Student: How does a binder cover a patch where greasy and aromatic side chains lie right beside charged ones? That is the problem posed by our target, a ubiquitin-like domain-containing protein from Lamiales.

The target sequence: MKLVAELLTGSLFYVEVKEDDTVGDLKREIGDQENLPTDRLIFILDDFYNNRTLMDNNETPLKDYGVRDSSHIYIFFEPADDIDSPTSCPKDSASNEPSSPNAAVT

The starting design, a helical minibinder of 75 residues: NELEIILRRLRFFFEVRGNRIDKRQLIEQISELIEFNPELAEKLRRVKDKIENLSDDIITIEEFEEIFKEVLEED

Co-folded model of the target and the binder:
Amino acid sequence: MKLVAELLTGSLFYVEVKEDDTVGDLKREIGDQENLPTDRLIFILDDFYNNRTLMDNNETPLKDYGVRDSSHIYIFFEPADDIDSPTSCPKDSASNEPSSPNAAVT
Amino acid sequence: NELEIILRRLRFFFEVRGNRIDKRQLIEQISELIEFNPELAEKLRRVKDKIENLSDDIITIEEFEEIFKEVLEED
């Protein structure tokens, strides 16, 4: 299914997800597609009844929030409580990297 | 204008939180907007500074709108 995502600036884009994808899966897809900080994304679903639903549980399937094909998602950001550095070197992920450090030449 | 669009989007953020939020969450949204909108960065930094200078940790939508309008009038 395709969703309409909107940034704070009013920029719109489409993102495609599976029907059984979670909020966390959507965050990864949008962060990958738009080069956004995936771990800092906040999504608010706008339904056509003027209800806004905060999707704050990454483990919850999108459909459980009522996300459907052509749903509109507003994107906000979590506060960064990290150091002033633009890039954190000690641990940039929860070891989700599939590549080996020794395979850089292979 | 672009600042009014930003204000409207931030109203959604307040709305899901009962029209009051931790001001640090609002400051983060403004910080991201500064990165994406260098043309608006000076005004957005003034909004951010005014929010940081508030004594309370919680800001209401009404307080935010007053600060936002104040910065608009400073130019």

Tutor: The binder lays two helices across the target's L8, I42, I44, Y74, F76 and F77, and forms salt bridges with the target's E6, R40 and R52. Every structure and binding outcome we discuss is computed by a model, not measured.

Student: Binder Q25, in the second helix, rests against the target's P79. Does the Q25M variant lose affinity for the target?

Tutor: No, it is predicted to gain affinity, and it becomes the running best. M25 still lies against that proline. A nonpolar methionine probably suits the hydrocarbon ring better than an amide that prefers water.

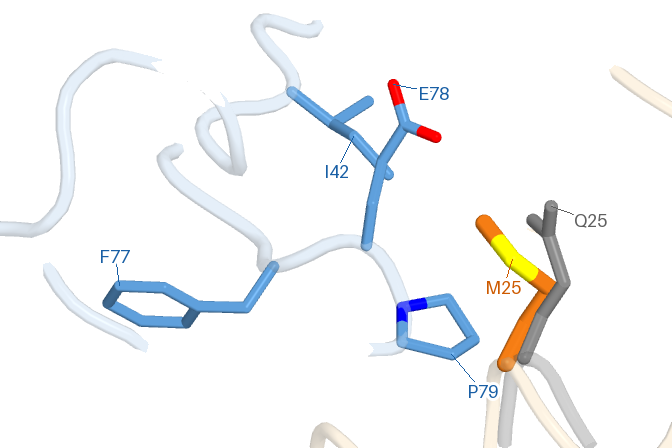
Q25M beside target I42, F77, E78 and P79, with the old side chain gray, the new one orange and target residues blue. In every panel, a dashed line is a polar contact in that particular model; the text goes by what most predictions agree on, which may be fewer bonds.

Student: In the binder's first helix, F12 touches target R52 and Y74, and V16 touches target I44, R52 and L54. In the second, E28 pairs with target R40 and lies along F77, E78 and P79. If we make F12E+V16F+E28W, do we lose affinity?

Tutor: Yes, predicted affinity falls sharply. No reliable pose emerges, so there are no new contacts to read. A charge against an aromatic ring, crowding by larger side chains or the missing salt bridge could each contribute.

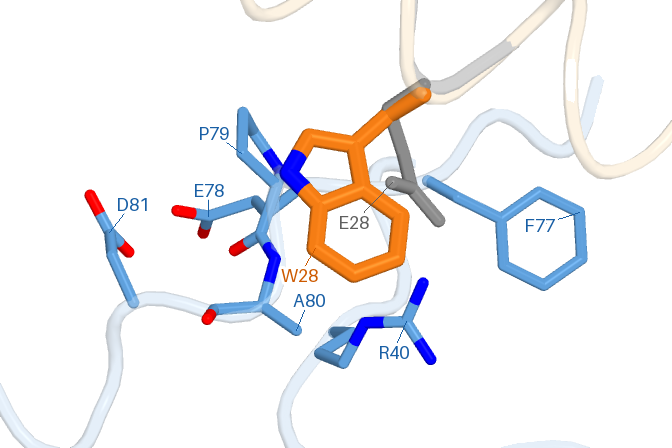
E28W, laid onto the earlier design's pose, near target R40, F77, E78 and P79.

Student: Binder E32, a turn beyond E28, also pairs with target R40 and touches F77. Would V16F+E28K+E32D bind less well than the running best?

Tutor: Yes, far less well in the prediction, and its placement is uncertain. Lysine may repel the target's R40, and the shorter aspartate may not reach it. V16F appears in both heavy losses, which suggests limited room there, but it is not tested alone.

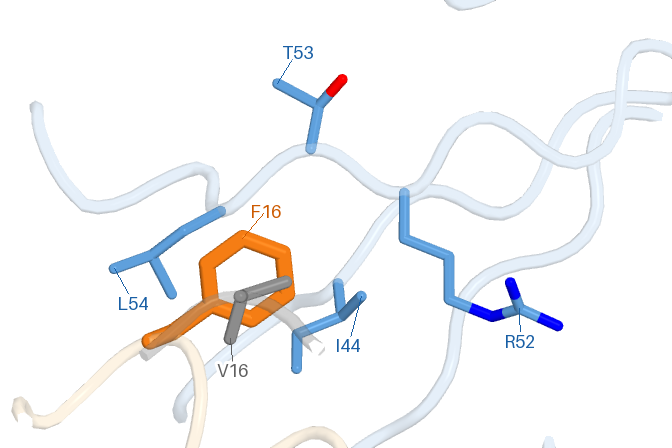
V16F with target I44, R52, T53 and L54.

Student: Binder F13 sits on target I42 and F76, and binder E15 pairs with target R52. Binder Q29 touches target L8, F76 and F77, hydrogen bonding to the F77 backbone. Does F13L+E15H+Q29K favour binding or disfavour it?

Tutor: It strongly disfavours predicted binding, and the model cannot settle on a pose. An aromatic ring, a negative charge and an amide all go at once, so the cost cannot be assigned to any one of them.

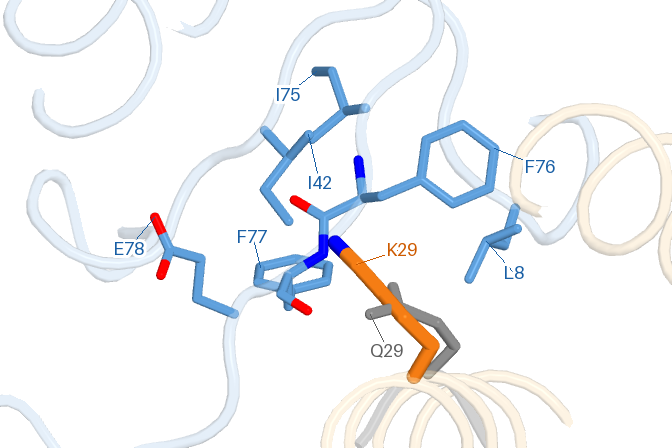
Q29K, laid onto the earlier design's pose, near target L8, F76 and F77.

Student: Binder N1, in the loop at the chain's start, has no lasting target contact. Does the N1Q variant lose affinity?

Tutor: No, modelled affinity is preserved. Glutamine is a similar amide and makes no steady contact either. The running best keeps N1.

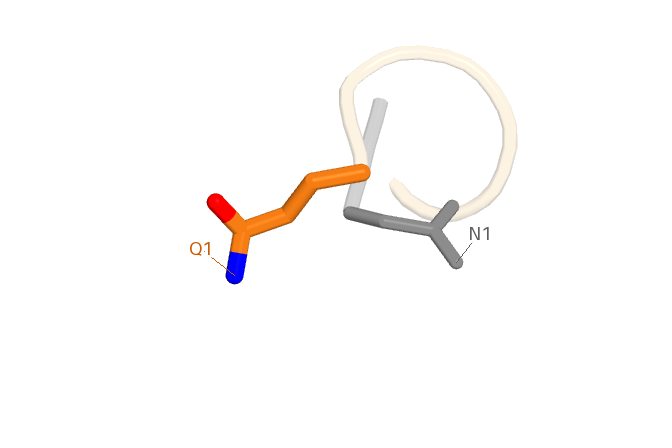
N1Q, with no target residue close enough to draw.

Student: Binder R24, in the second helix, only grazes target P79, while binder E28 and Q29 hold target R40 and the F77 backbone. If we make R24W+E28S+Q29M, do we lose affinity?

Tutor: Yes, computed affinity falls, and the pose is too doubtful to interpret. Methionine cannot reproduce the amide's hydrogen bonding, which is one plausible cause, though the other replacements may matter too.

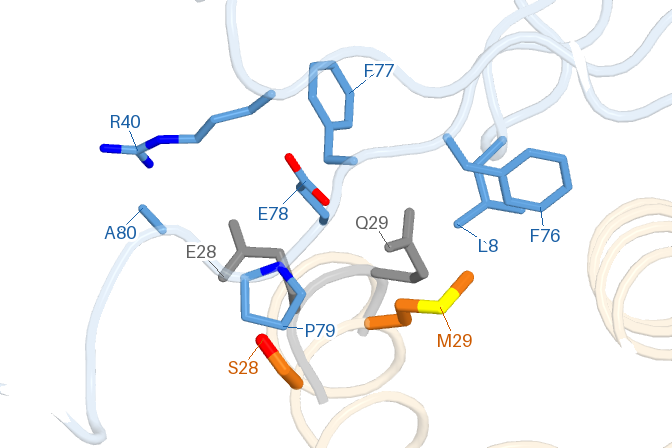
Q29M and E28S with target L8, R40, F76, F77 and P79.

Student: Binder F36, late in the second helix, touches target T9. Suppose it changes along with binder F12, on target R52 and Y74, and binder R24. Would F12L+R24S+F36Y bind less well than the running best?

Tutor: No, it is expected to bind about as well, and it is not carried forward. L12 keeps both partners, and S24 still just brushes target P79. Y36 switches to the target's L36, and binder L33 loses target T9. Position 12 seems able to manage without a ring, at least in this combination.

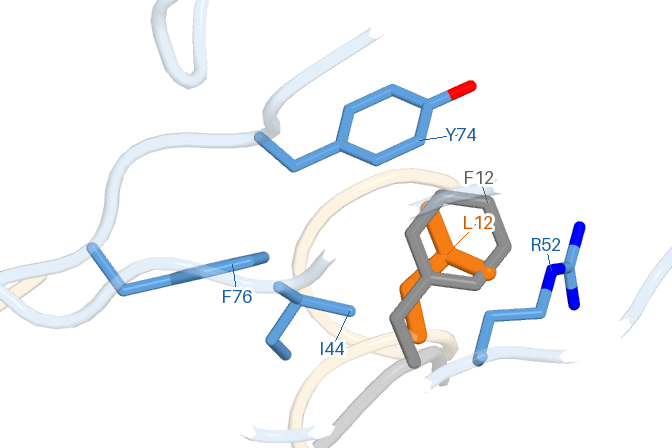
F12L with target I44, R52, Y74 and F76.

Student: What about binder E15 alone, with its salt bridge to target R52? Does E15S favour binding or disfavour it?

Tutor: It disfavours it, according to the model. Serine still hydrogen bonds to that arginine, but a neutral hydroxyl is probably a poor substitute for an opposite charge.

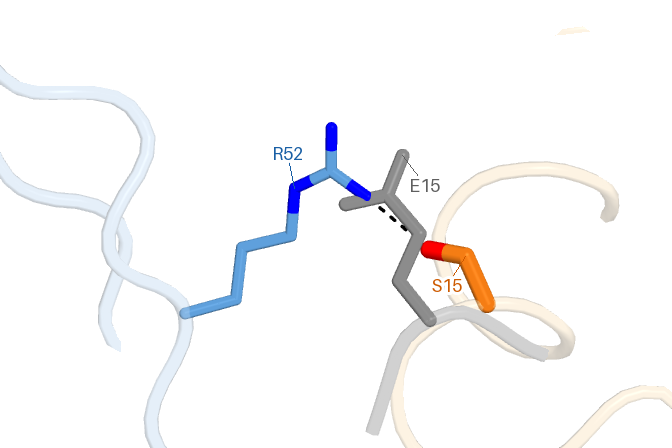
E15S with target R52.

Student: Binder L33, in the second helix, lies against target L8 and T9. Suppose it changes along with binder E15 and Q29, the partners of target R52 and F77. Does the E15W+Q29K+L33Y variant lose affinity?

Tutor: Yes, predicted affinity is lost, with no dependable pose. Removing the charge at binder position 15 is a likely contributor, given E15S, but the lysine and the bulky tyrosine could share the blame.

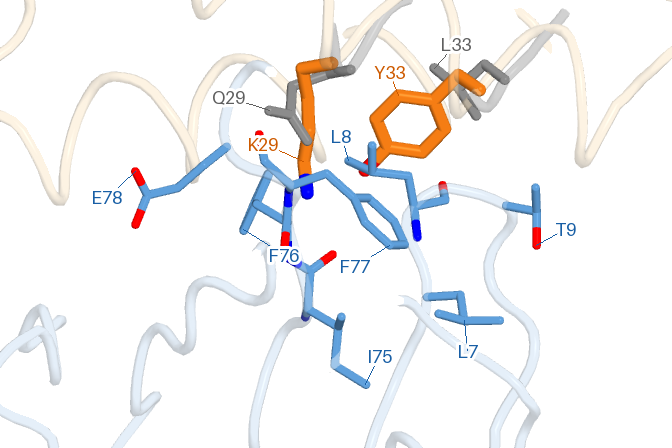
Q29K and L33Y, laid onto the earlier design's pose, near target L8, T9, F76 and F77.

Student: Take binder F12 on target R52 and Y74, binder E32 on target R40 and F77, and binder F36 on target T9. If we make F12Y+E32M+F36L, do we lose affinity?

Tutor: No, we gain it in the prediction, and all three join M25 in the running best. Y12 and L36 keep the partners of the residues they replace. M32 gives up the salt bridge but stays on target F77. Methionine may suit that ring better, and tyrosine adds a hydroxyl in partly polar surroundings, but no replacement can be credited alone.

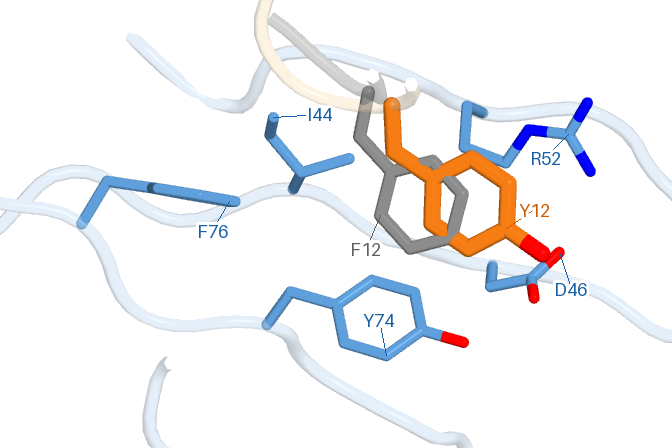
F12Y with target I44, D46, R52, Y74 and F76.

Student: Binder R9, in the first helix, pairs with target E6 and leans on Y74. Would the R9K variant bind less well than the running best?

Tutor: No, about as well, the model says. Lysine keeps those contacts, touches target L8 and hydrogen bonds to the backbone of target L7 and L8. The additions bring no clear gain, so the shared positive charge may be what counts. R9 stays.

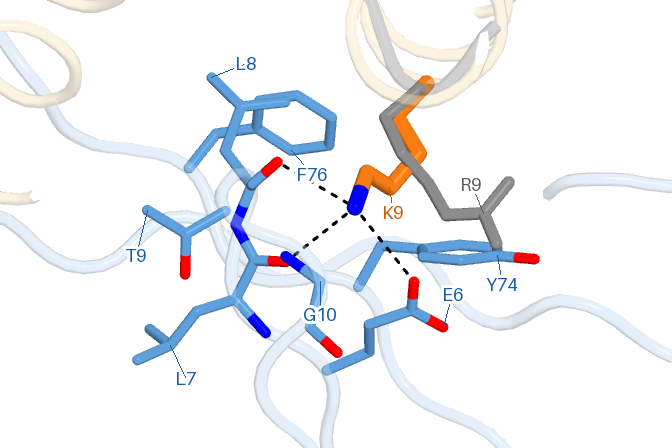
R9K with target E6, L7, L8 and Y74.

Student: Binder E28 still pairs with target R40 and touches F77 and P79. Binder L33 covers target L8 and T9, and binder E52, in the third helix, has no steady target partner. Does E28A+L33A+E52R favour binding or disfavour it?

Tutor: It greatly favours predicted binding, giving a new running best. A28 keeps only target P79, A33 keeps only target L8, and the binder's R52 remains off the interface. Binder I6 now reaches target L8 and T9, and binder R9 reaches target F76, while binder L10 leaves target L8. Smaller side chains may let the first helix settle differently, though an effect of the more positive overall charge cannot be excluded.

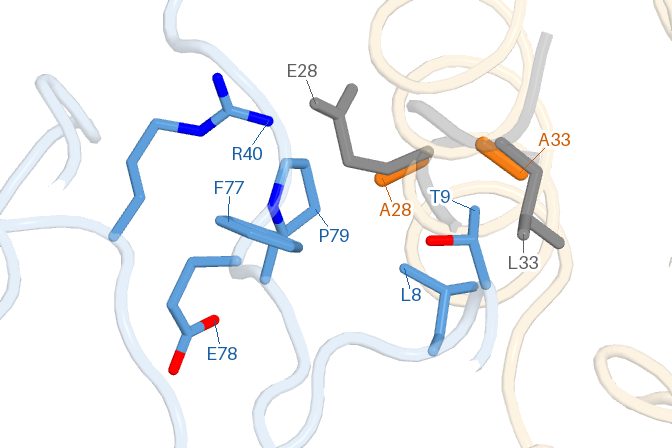
E28A and L33A with target L8, T9, R40, F77 and P79.

Student: Binder N1 still lacks a target partner. On this background, does the N1Q variant lose affinity?

Tutor: No, computed affinity is again preserved. Q1 finds no lasting contact, and the running best is unchanged.

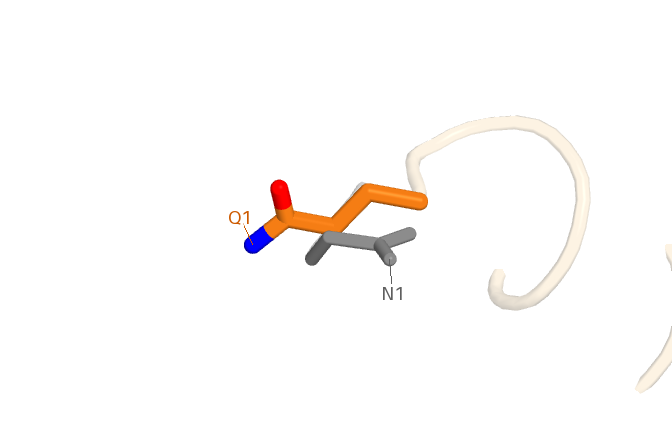
N1Q, with no target residue within drawing range.

Student: Binder D56 lies in a loop, with no steady hold on the target. If we make D56S, do we lose affinity?

Tutor: No, predicted affinity is kept. Serine also stays out of contact, which probably explains the indifference. D56 remains.

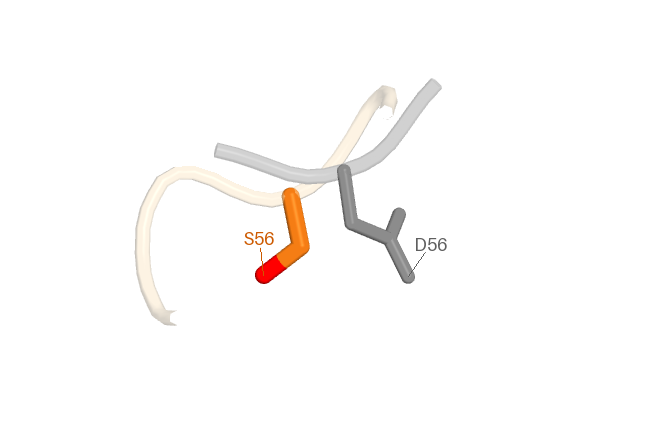
D56S, with no target residue near enough to show.

Student: Binder K43, in the third helix, has no regular target contact either. Would the K43L variant bind less well than the running best?

Tutor: Yes, it is modelled to bind less well, so K43 stays. Leucine makes no steady contact, and the interface offers no explanation for the loss.

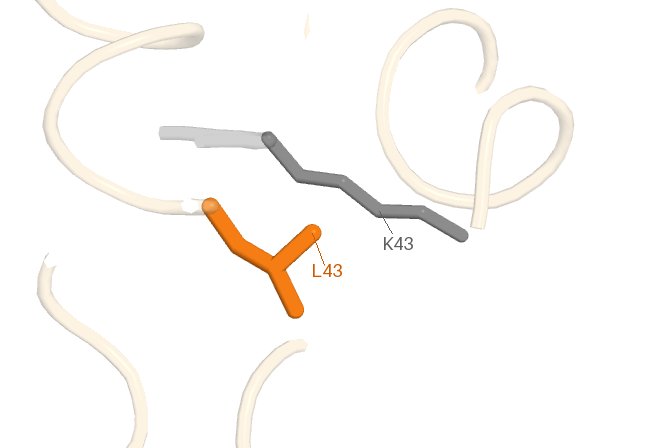
K43L, with no target residue close enough to appear.

Student: Binder Q29 now touches target F76 and F77 and retains its hydrogen bond to the F77 backbone. Does Q29L favour binding or disfavour it?

Tutor: It heavily disfavours predicted binding. Leucine keeps target F76 but loses F77 and the hydrogen bond. Other contacts shift too: binder I5, L10 and F13 gain target T9, L8 and I44 respectively, while binder L10, R24 and L36 lose target F76, P79 and L7. The amide probably holds the helices in register, which fits the losses in every variant with lysine or methionine here.

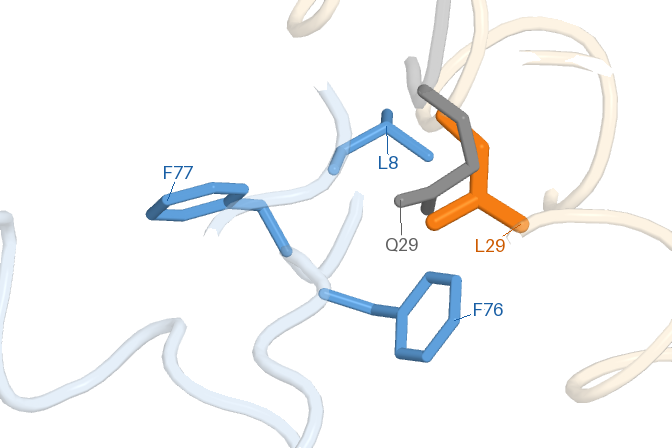
Q29L with target L8, F76 and F77.

Student: Which design comes out best overall?

Tutor: The one carrying F12Y+Q25M+E28A+E32M+L33A+F36L+E52R. It is predicted to bind far better than the start, with a confidently modelled interface.

Its sequence: NELEIILRRLRYFFEVRGNRIDKRMLIAQISMAIELNPELAEKLRRVKDKIRNLSDDIITIEEFEEIFKEVLEED

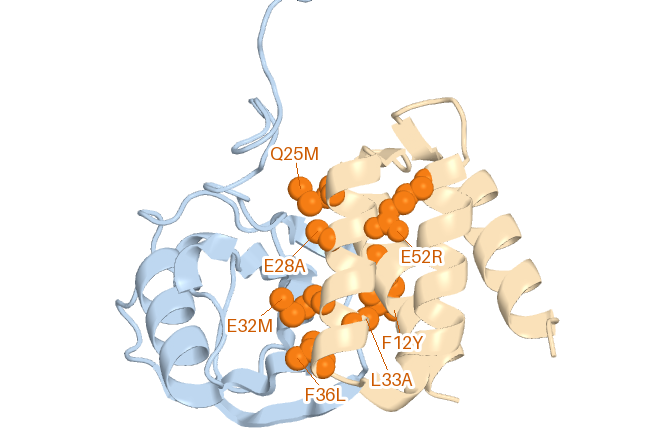
The final complex, with the target pale blue, the binder pale orange and side chains that differ from the start as orange spheres.

Student: So what does this target want from a binder?

Tutor: The predictions favour a largely nonpolar face with a few well-placed polar groups. Single replacements support glutamine at binder position 29 for the target's F77 backbone, glutamate at 15 for target R52, and methionine at 25 against target P79. Either arginine or lysine at 9 serves target E6.

The binder's F13 and V16 cover the target's strands around I42, F76, I44 and L54, and are best kept, although they change only in combinations. Evidence from combinations also supports tyrosine, phenylalanine or leucine at binder position 12, methionine at 32, leucine at 36, and alanines at 28 and 33. Salt bridges to target R40 appear dispensable.

The predictions argue against removing the binder's amide at 29 or its charge at 15 and, less certainly, against an acid at 12 or bulky rings at 16, 28 and 33. They also disfavour leucine at 43, so a position away from the interface is not automatically free to change.